Side-chain changes in a minibinder against an anti-sigma factor antagonist

The target is an anti-sigma factor antagonist from Actinophytocola.

Target sequence: MVVHIEREIHDFVVLTRVHGELDHDSLDQLRRAFATALALATPPFPLVVDLDGVTFLTSAGLNELYLTDQRARARGVDLRIVATRREVLRPMEITRLTDLLDVRETLQDALSTAVTAKQP

Starting binder sequence: NKIKKKLKKLLKKAKKLEKKIRESDSDDEDEEILLFYLIDMFQNLVENPDEDIINFLKIILKRVNVEGEYFKELKEEFKEFVEEMEEQ

Modelled complex:
């Protein structure tokens, strides 16, 4: 199964949209897409990853989300994850990643800058 | 390679627990999902040792709250593996 990754910019928020399976075969493509998105991100605007197109999430995908969050934190960038499908949320809940990552129910909420904007 | 042998032992224990749960009539979806991810991560480490995956496993195993003797044994053996790795 081929993964498809798109990048969009919404009012200085970098959005990465992922479709397909997040597994070992897609890991290199995913890692590069997230690294590019993080390089384009400009604090205080968040980096958004939309996983609602993801049909299956393996440990490789989970680890990459965790690592991307660590990298974003190191740069002062808030990472927001859009995830509503059971195939993504349950693995994140079981591994307790939902306690560590900022998971949003809608893309609109994830793209919002008014409530979560960083203050000096 | 001492580290790889320890990882294969961890993987073997996780697979034994998976078989035991599969033969059980209980339908514990949460434990099955957790074991799927633990086994996948242990397999990846056997093939390609990776500090990022080891650190991710530390986070997961510290935070998950599962009961059962085999889960407790698996957590303890993972702790021993990490300690031995850090001595090298």
């Amino acid at each position: 199964m081929v993964v498809h990754i798109e990048r969009e910019i919404h009012d200085f928020v970098v959005l990465t949209r992922v479709h397909g399976e997040l597994d070992h075969d897609s890991l290199d493509q995913l890692r590069r897409a997230f690294a590019t998105a993080l390089a384009l991100a400009t604090p205080p605007f968040p980096l958004v990853v939309d996983l609602d197109g993801v049909t299956f999430l393996t440990s490789a995908g989970l680890n990459e989300l965790y690592l991307t969050d660590q990298r974003a934190r190191a740069r002062g960038v808030d990472l927001r994850i859009v995830a509503t499908r059971r195939e993504v949320l349950r693995p994140m809940e079981i591994t307790r990643l939902t306690d560590l990552l900022d998971v949003r129910e809608t893309l609109q909420d994830a793209l919002s800058t008014a409530v979560t904007a960083k203050q000096p | 390679n001492k580290i790889k042998k320890k990882l294969k032992k961890l993987l073997k224990k996780a697979k034994k627990l998976e078989k035991k749960i599969r033969e059980s009539d209980s339908d514990d979806e949460d434990e099955e999902i957790l074991l799927f991810y633990l086994i996948d991560m242990f397999q990846n480490l056997v093939e390609n040792p990776d500090e990022d995956i080891i650190n991710f496993l530390k986070i997961i195993l510290k935070r998950v709250n599962v009961e059962g003797e085999y889960f407790k044994e698996l957590k303890e053996e993972f702790k021993e593996f990490v300690e031995e790795m850090e001595e090298q």

Nothing here has been tested at the bench, so all structures and effects on binding are a model's predictions.

The first step makes the substitution Ile60Thr in the binder's third helix, and the predicted effect is neutral. Isoleucine rests against the target's Thr95. Threonine keeps that contact and uses its hydroxyl to add a hydrogen bond to the Thr95 backbone, while a few neighbouring contacts shift. The new bond may only compensate for the loss of hydrophobic surface. The starting design remains the running best.

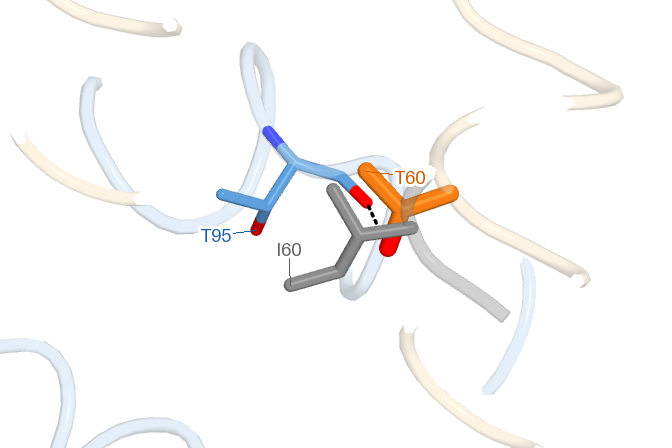
Ile60Thr beside the target's Thr95, with the old side chain in gray, the new one in orange and target residues in blue. Here and below, any dashes link polar atoms that lie close in one sampled model; the description keeps to bonds found in a majority of the models.

Step 2 combines Asp40Trp, Asn44Ala and Asp52Arg, and the design is predicted to bind far worse. In the running best, the binder's Asp40, in the second helix, hydrogen bonds to both the backbone and side chain of the target's Ser59. Asn44 only grazes that serine, and Asp52 lies against the target's Leu67. The variant has no reliable docked position. Replacing a small hydrogen-bond acceptor with bulky tryptophan is a plausible cause, but the three substitutions cannot be separated, and all are discarded.

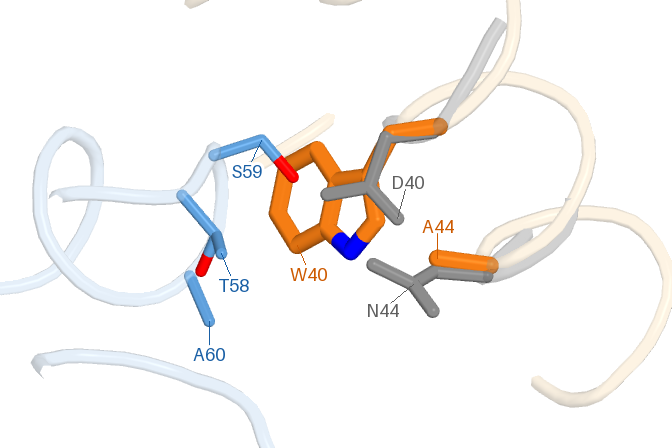
Asp40Trp and Asn44Ala near the target's Thr58, Ser59 and Ala60, with the variant laid onto the earlier design's pose.

Gln43Glu, Asp52Asn and Ile53Leu come together in step 3, with a positive predicted effect. The contacts hardly change: binder position 43 has no lasting contact, position 52 still meets the target's Leu67, and position 53 still just brushes the target's Asn63. A neutral amide may suit a leucine neighbour better than a charged carboxylate does, but no one substitution can be credited. All three enter the running best.

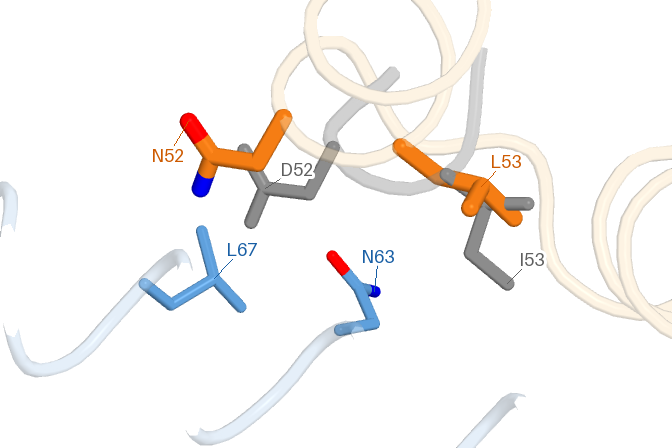
Asp52Asn and Ile53Leu with the target's Asn63 and Leu67.

In step 4, Arg63Tyr is inferior to the running best by the score. The binder's Arg63, at the end of the third helix, lies along the target's Arg96 and Leu100 and forms a salt bridge with Asp99. Tyrosine stays against Arg96 and makes a backbone hydrogen bond to it, but loses the other two partners. A rigid ring may fit here less easily than a flexible chain. Arginine stays.

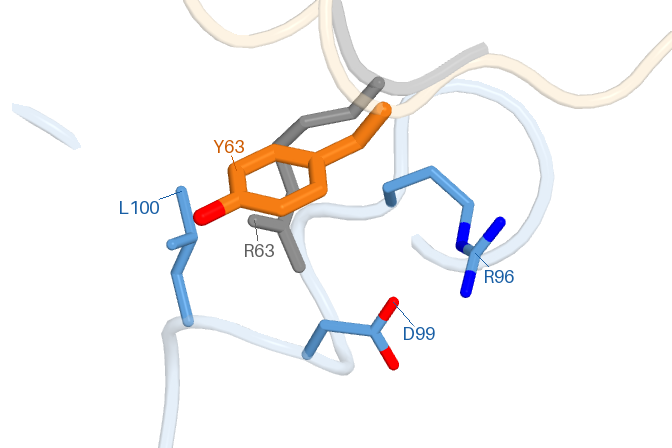
Arg63Tyr among the target's Arg96, Asp99 and Leu100.

Step 5 tries Met41Asn, and the predicted effect is strongly negative. The binder's Met41, in the second helix, presses against the target's Ser59, whereas with asparagine the model cannot place the binder with confidence. A short polar side chain probably cannot supply the hydrophobic filling that methionine gives. The substitution is dropped.

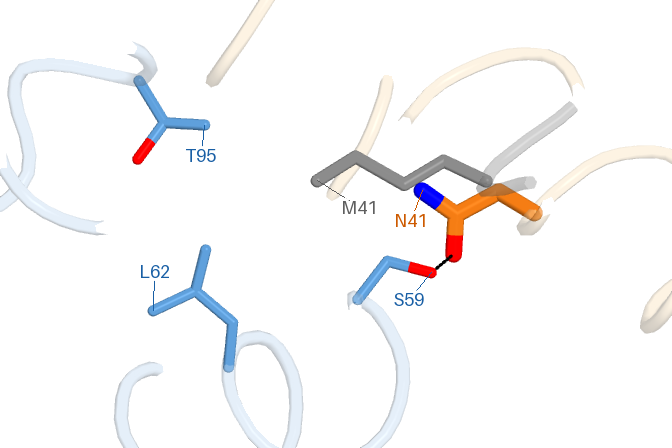
Met41Asn near the target's Ser59, Leu62 and Thr95.

With Leu34Tyr, in step 6, the binder is predicted to bind worse. Both the old and new side chains reach from the second helix to the target's Ile94, so the contacts alone do not explain the loss. Compact, aliphatic leucine may simply nest better against isoleucine than a larger ring with a hydroxyl does. Leucine is retained.

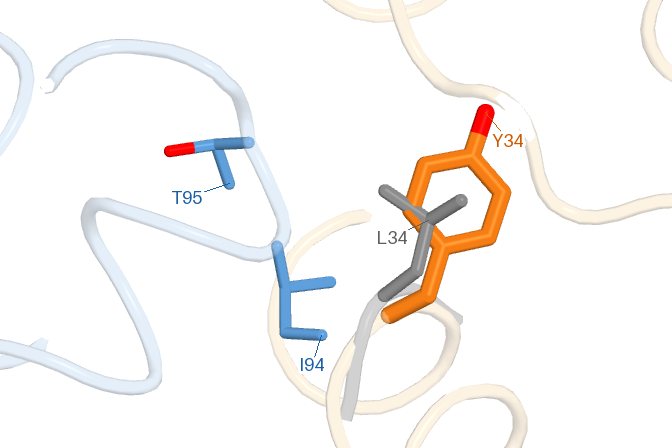
Leu34Tyr with the target's Ile94 and Thr95.

Step 7 introduces Leu53Trp, which is superior by the score. Leucine, near the start of the binder's third helix, scarcely reaches the target's Asn63. Tryptophan spreads across the target's Ser59, Ala60 and Asn63, and the binder's Ile60 also gains a contact with the target's Leu97. The small side chains of serine and alanine seem to leave room for a broad indole ring, turning a marginal position into a packing site. This variant becomes the running best.

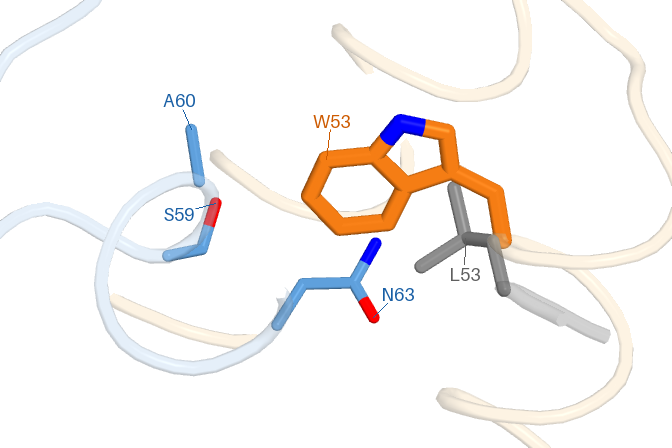
Leu53Trp with the target's Ser59, Ala60 and Asn63.

For Arg63Trp, in step 8, the predicted effect is negative. Tryptophan touches the target's Arg96 and Asp99 and makes a backbone hydrogen bond to Arg96, but it cannot form arginine's salt bridge and it misses Leu100. Together with the tyrosine result, this suggests that large aromatic rings suit this charged patch poorly. The running best keeps Arg63.

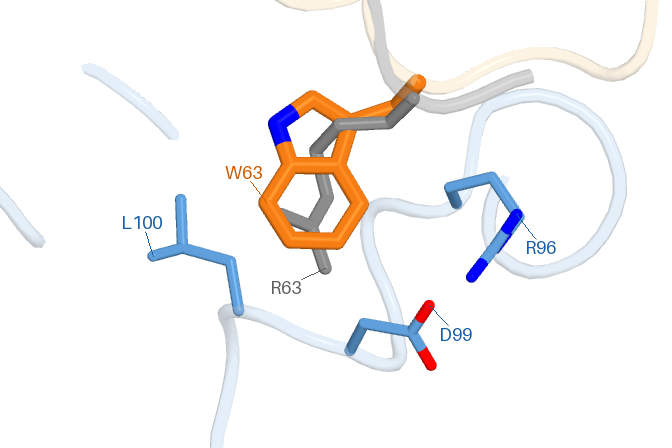
Arg63Trp among the target's Arg96, Asp99 and Leu100.

Step 9 makes Tyr37Val, and the result is far inferior by the score. From the middle of the binder's second helix, Tyr37 contacts the target's Leu57, Thr58, Ser59, Leu62 and Pro91, and hydrogen bonds to the Leu57 backbone. Valine loses all of this and touches only the target's Thr95. Tyrosine appears to be an anchor, with a ring to fill the site and a hydroxyl to satisfy the main chain, so it stays.

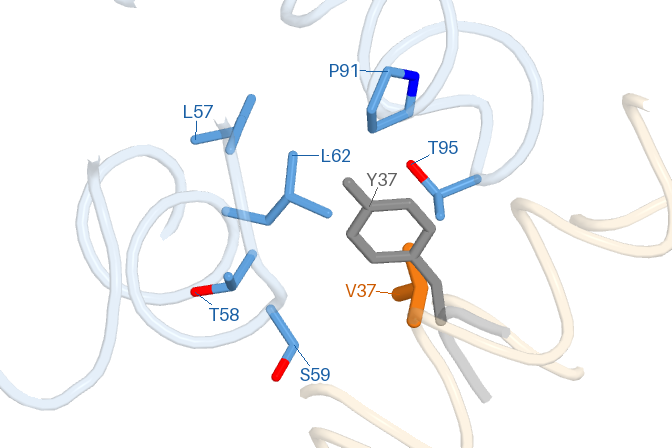
Tyr37Val with the target's Leu57, Thr58, Ser59, Leu62, Pro91 and Thr95.

Asn1Ser, in step 10, gives a design that is predicted to bind better. Neither residue at the binder's amino terminus has a stable contact with the target. Elsewhere, the binder's Phe36 regains a contact with the target's Phe56 that the starting design had, and the binder's Ile60 leaves the target's Thr95. These distant shifts offer no clear explanation for the gain. Ser1 is carried forward.

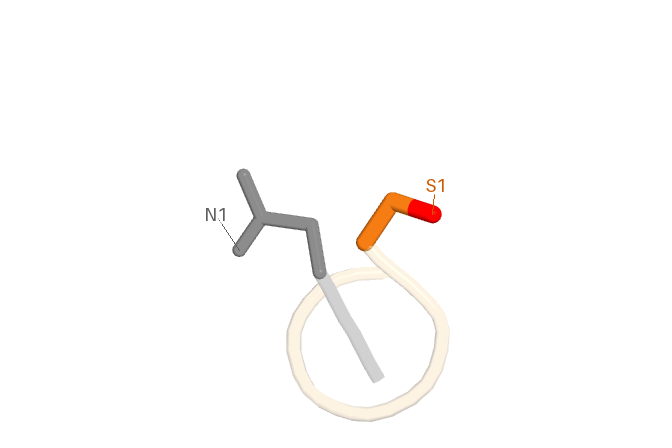
Asn1Ser, with no target residue close enough to be drawn.

Step 11 brings Asn44Arg, whose predicted effect is strongly negative. In the running best, the binder's Asn44 now hydrogen bonds to the target's Ser59. Arginine gives up that bond and lies against the target's His24 instead. The position seems to favor a short polar side chain that ends near the serine, which the long, charged arginine overshoots. Asn44 is kept.

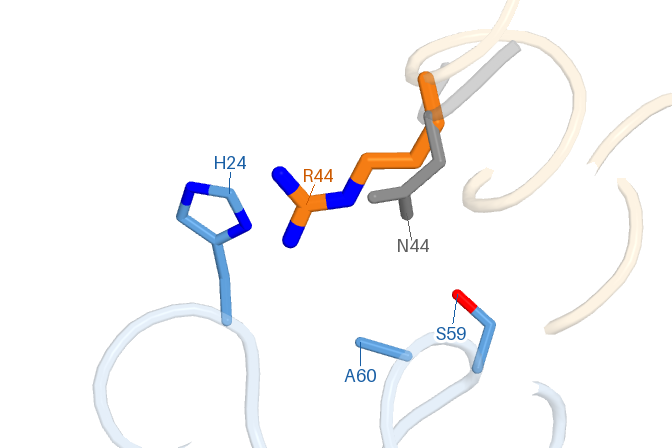
Asn44Arg near the target's His24, Ser59 and Ala60.

In step 12, the Trp53Phe variant is predicted to bind worse. Phenylalanine holds on to the target's Asn63 but no longer covers Ser59 or Ala60, and the binder's Tyr37 also loses touch with Ser59. Being aromatic is apparently not enough here, and the extra reach of the indole probably matters. Tryptophan remains in the running best.

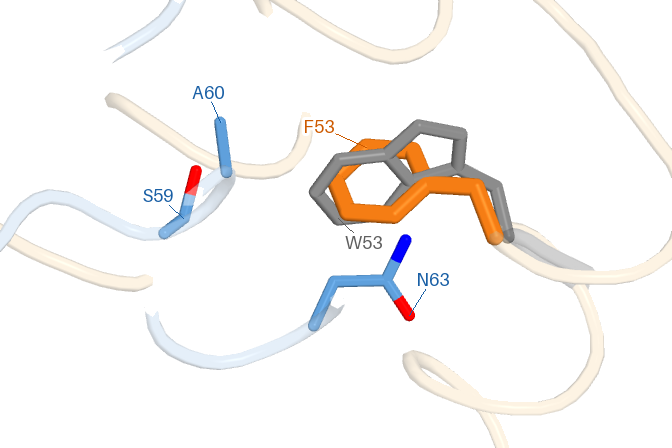
Trp53Phe with the target's Ser59, Ala60 and Asn63.

Asn52Tyr, in step 13, is about level with the running best by the score. Tyrosine sits against the target's Leu67 just as asparagine does, and finds no further partner. This binder position seems to tolerate a larger side chain without rewarding it, and the substitution is not adopted.

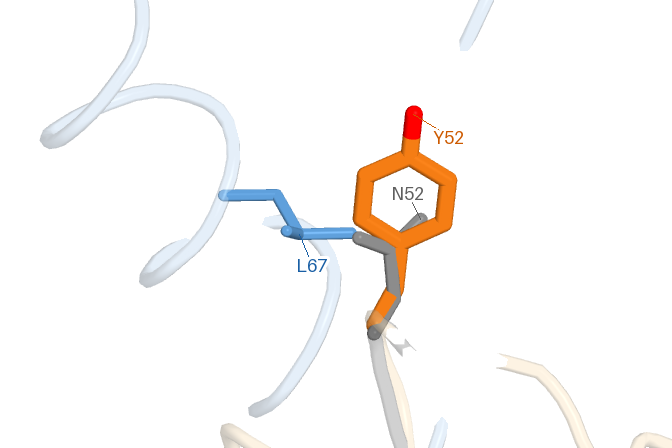
Asn52Tyr beside the target's Leu67.

Step 14 tests Leu38Phe, and the design is predicted to bind much worse. Neither side chain at this position in the binder's second helix makes a steady contact with the target, so the cause is probably indirect. A larger ring could disturb the packing between the binder's own helices and shift the neighbouring Tyr37. Leu38 stays.

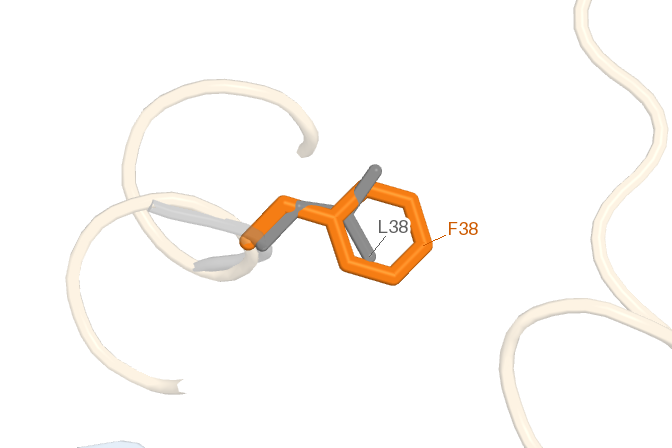
Leu38Phe, with no target residue near enough to be drawn.

Step 15 joins Asn48Ala, Trp53Phe and Leu57Val, and the predicted effect is negative. The binder's positions 48, in a loop, and 57, in the third helix, have no lasting target contact before or after. Phe53 reaches the target's Ser59 and Asn63 this time but again misses Ala60. Since Trp53Phe is unfavorable alone, it may account for the result, leaving the effects of the other two unknown. None is carried forward.

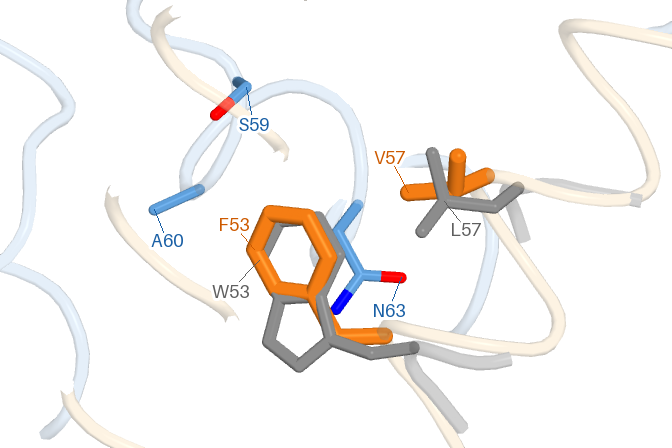
Trp53Phe and Leu57Val, shown with the target's Ser59, Ala60 and Asn63.

Arg63Asn, in step 16, leaves predicted binding about the same. Asparagine keeps the contact with the target's Arg96 while losing Leu100 and the salt bridge to Asp99. This sharpens the reading of steps 4 and 8: those interactions can go at little cost, so the trouble with tyrosine and tryptophan more likely lies in their bulky rings. The running best is unchanged.

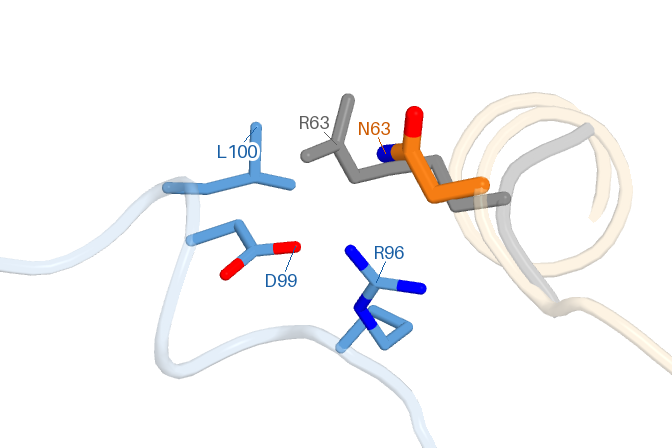
Arg63Asn among the target's Arg96, Asp99 and Leu100.

In step 17, Asp40Glu, Asn52Phe and Phe56Met together are inferior by the score. Glu40 preserves the hydrogen bonds to the target's Ser59, and Phe52 still meets the target's Leu67. The binder's Phe56, in the third helix, fits among the target's Leu62, Asn63, Tyr66 and Leu97, and methionine keeps all but Leu62. Thinner packing there could explain the loss, as could strain from the longer glutamate, but neither is tested alone. The set is discarded.

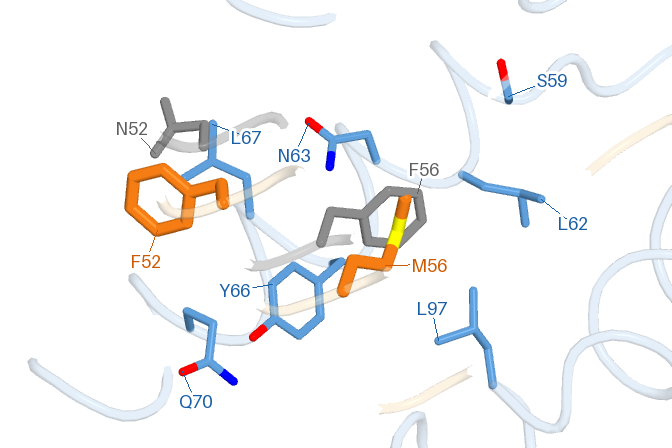
Phe56Met and Asn52Phe with target residues including Leu62, Asn63, Tyr66, Leu67 and Leu97.

Step 18 makes Glu51Lys, with no appreciable predicted effect. This position at the start of the binder's third helix has no steady target contact with either charge, which fits its indifference to the reversal. Glu51 is retained.

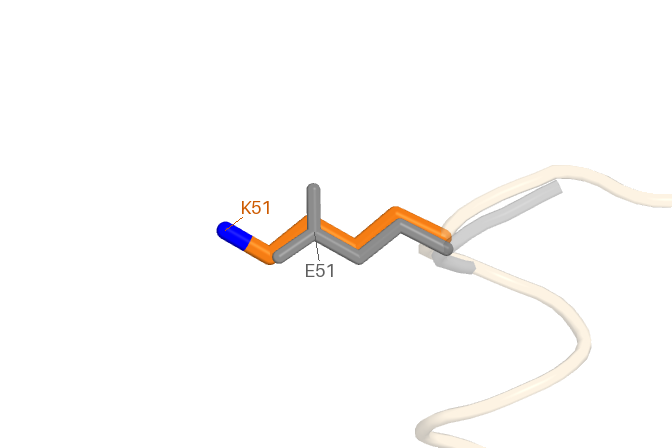
Glu51Lys, with no target residue close enough to be shown.

The best design overall is the one from step 10, which differs from the start by Asn1Ser, Gln43Glu, Asp52Asn and Ile53Trp. It is predicted to bind far better than the starting design, and its interface is modelled with confidence.

Final binder sequence: SKIKKKLKKLLKKAKKLEKKIRESDSDDEDEEILLFYLIDMFENLVENPDENWINFLKIILKRVNVEGEYFKELKEEFKEFVEEMEEQ

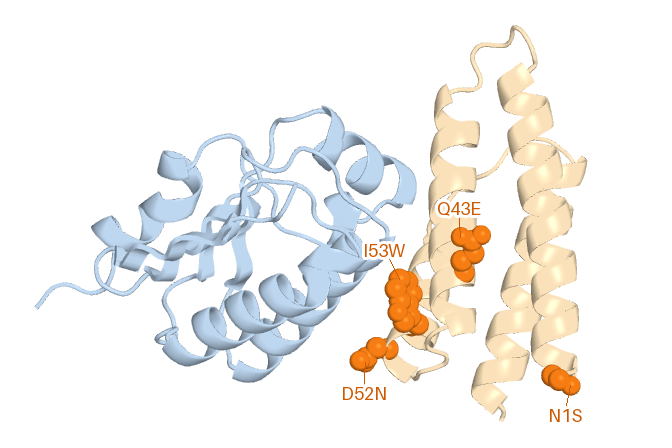
The whole final complex, with the target in pale blue, the binder in pale orange and side chains that differ from the start as orange spheres.

The predictions favor a binder that surrounds the target's Ser59 and its neighbours from two helices. On the binder's second helix, they favor tyrosine at 37 for packing and a bond to the target's Leu57 backbone, hydrophobic methionine at 41, and short hydrogen-bonding side chains at 40 and 44, although Asp40 is never varied alone. On the third helix, they favor tryptophan at 53 across the target's Ser59, Ala60 and Asn63 and, less certainly, phenylalanine at 56 beside the target's Leu62, Tyr66 and Leu97.

Leucine is preferred to tyrosine at binder position 34, against the target's Ile94. The binder's Glu29 and Asp30 form salt bridges with the target's Arg86 and Arg90, but their value is untested. Binder positions 51, 52 and 60 tolerate the single substitutions tried, and 63 accepts arginine or asparagine. The predictions weigh against shrinking the side chains at 37 or 53, a short polar residue at 41, arginine at 44, large aromatic rings at 63, and phenylalanine at 38, even though that position makes no steady contact with the target.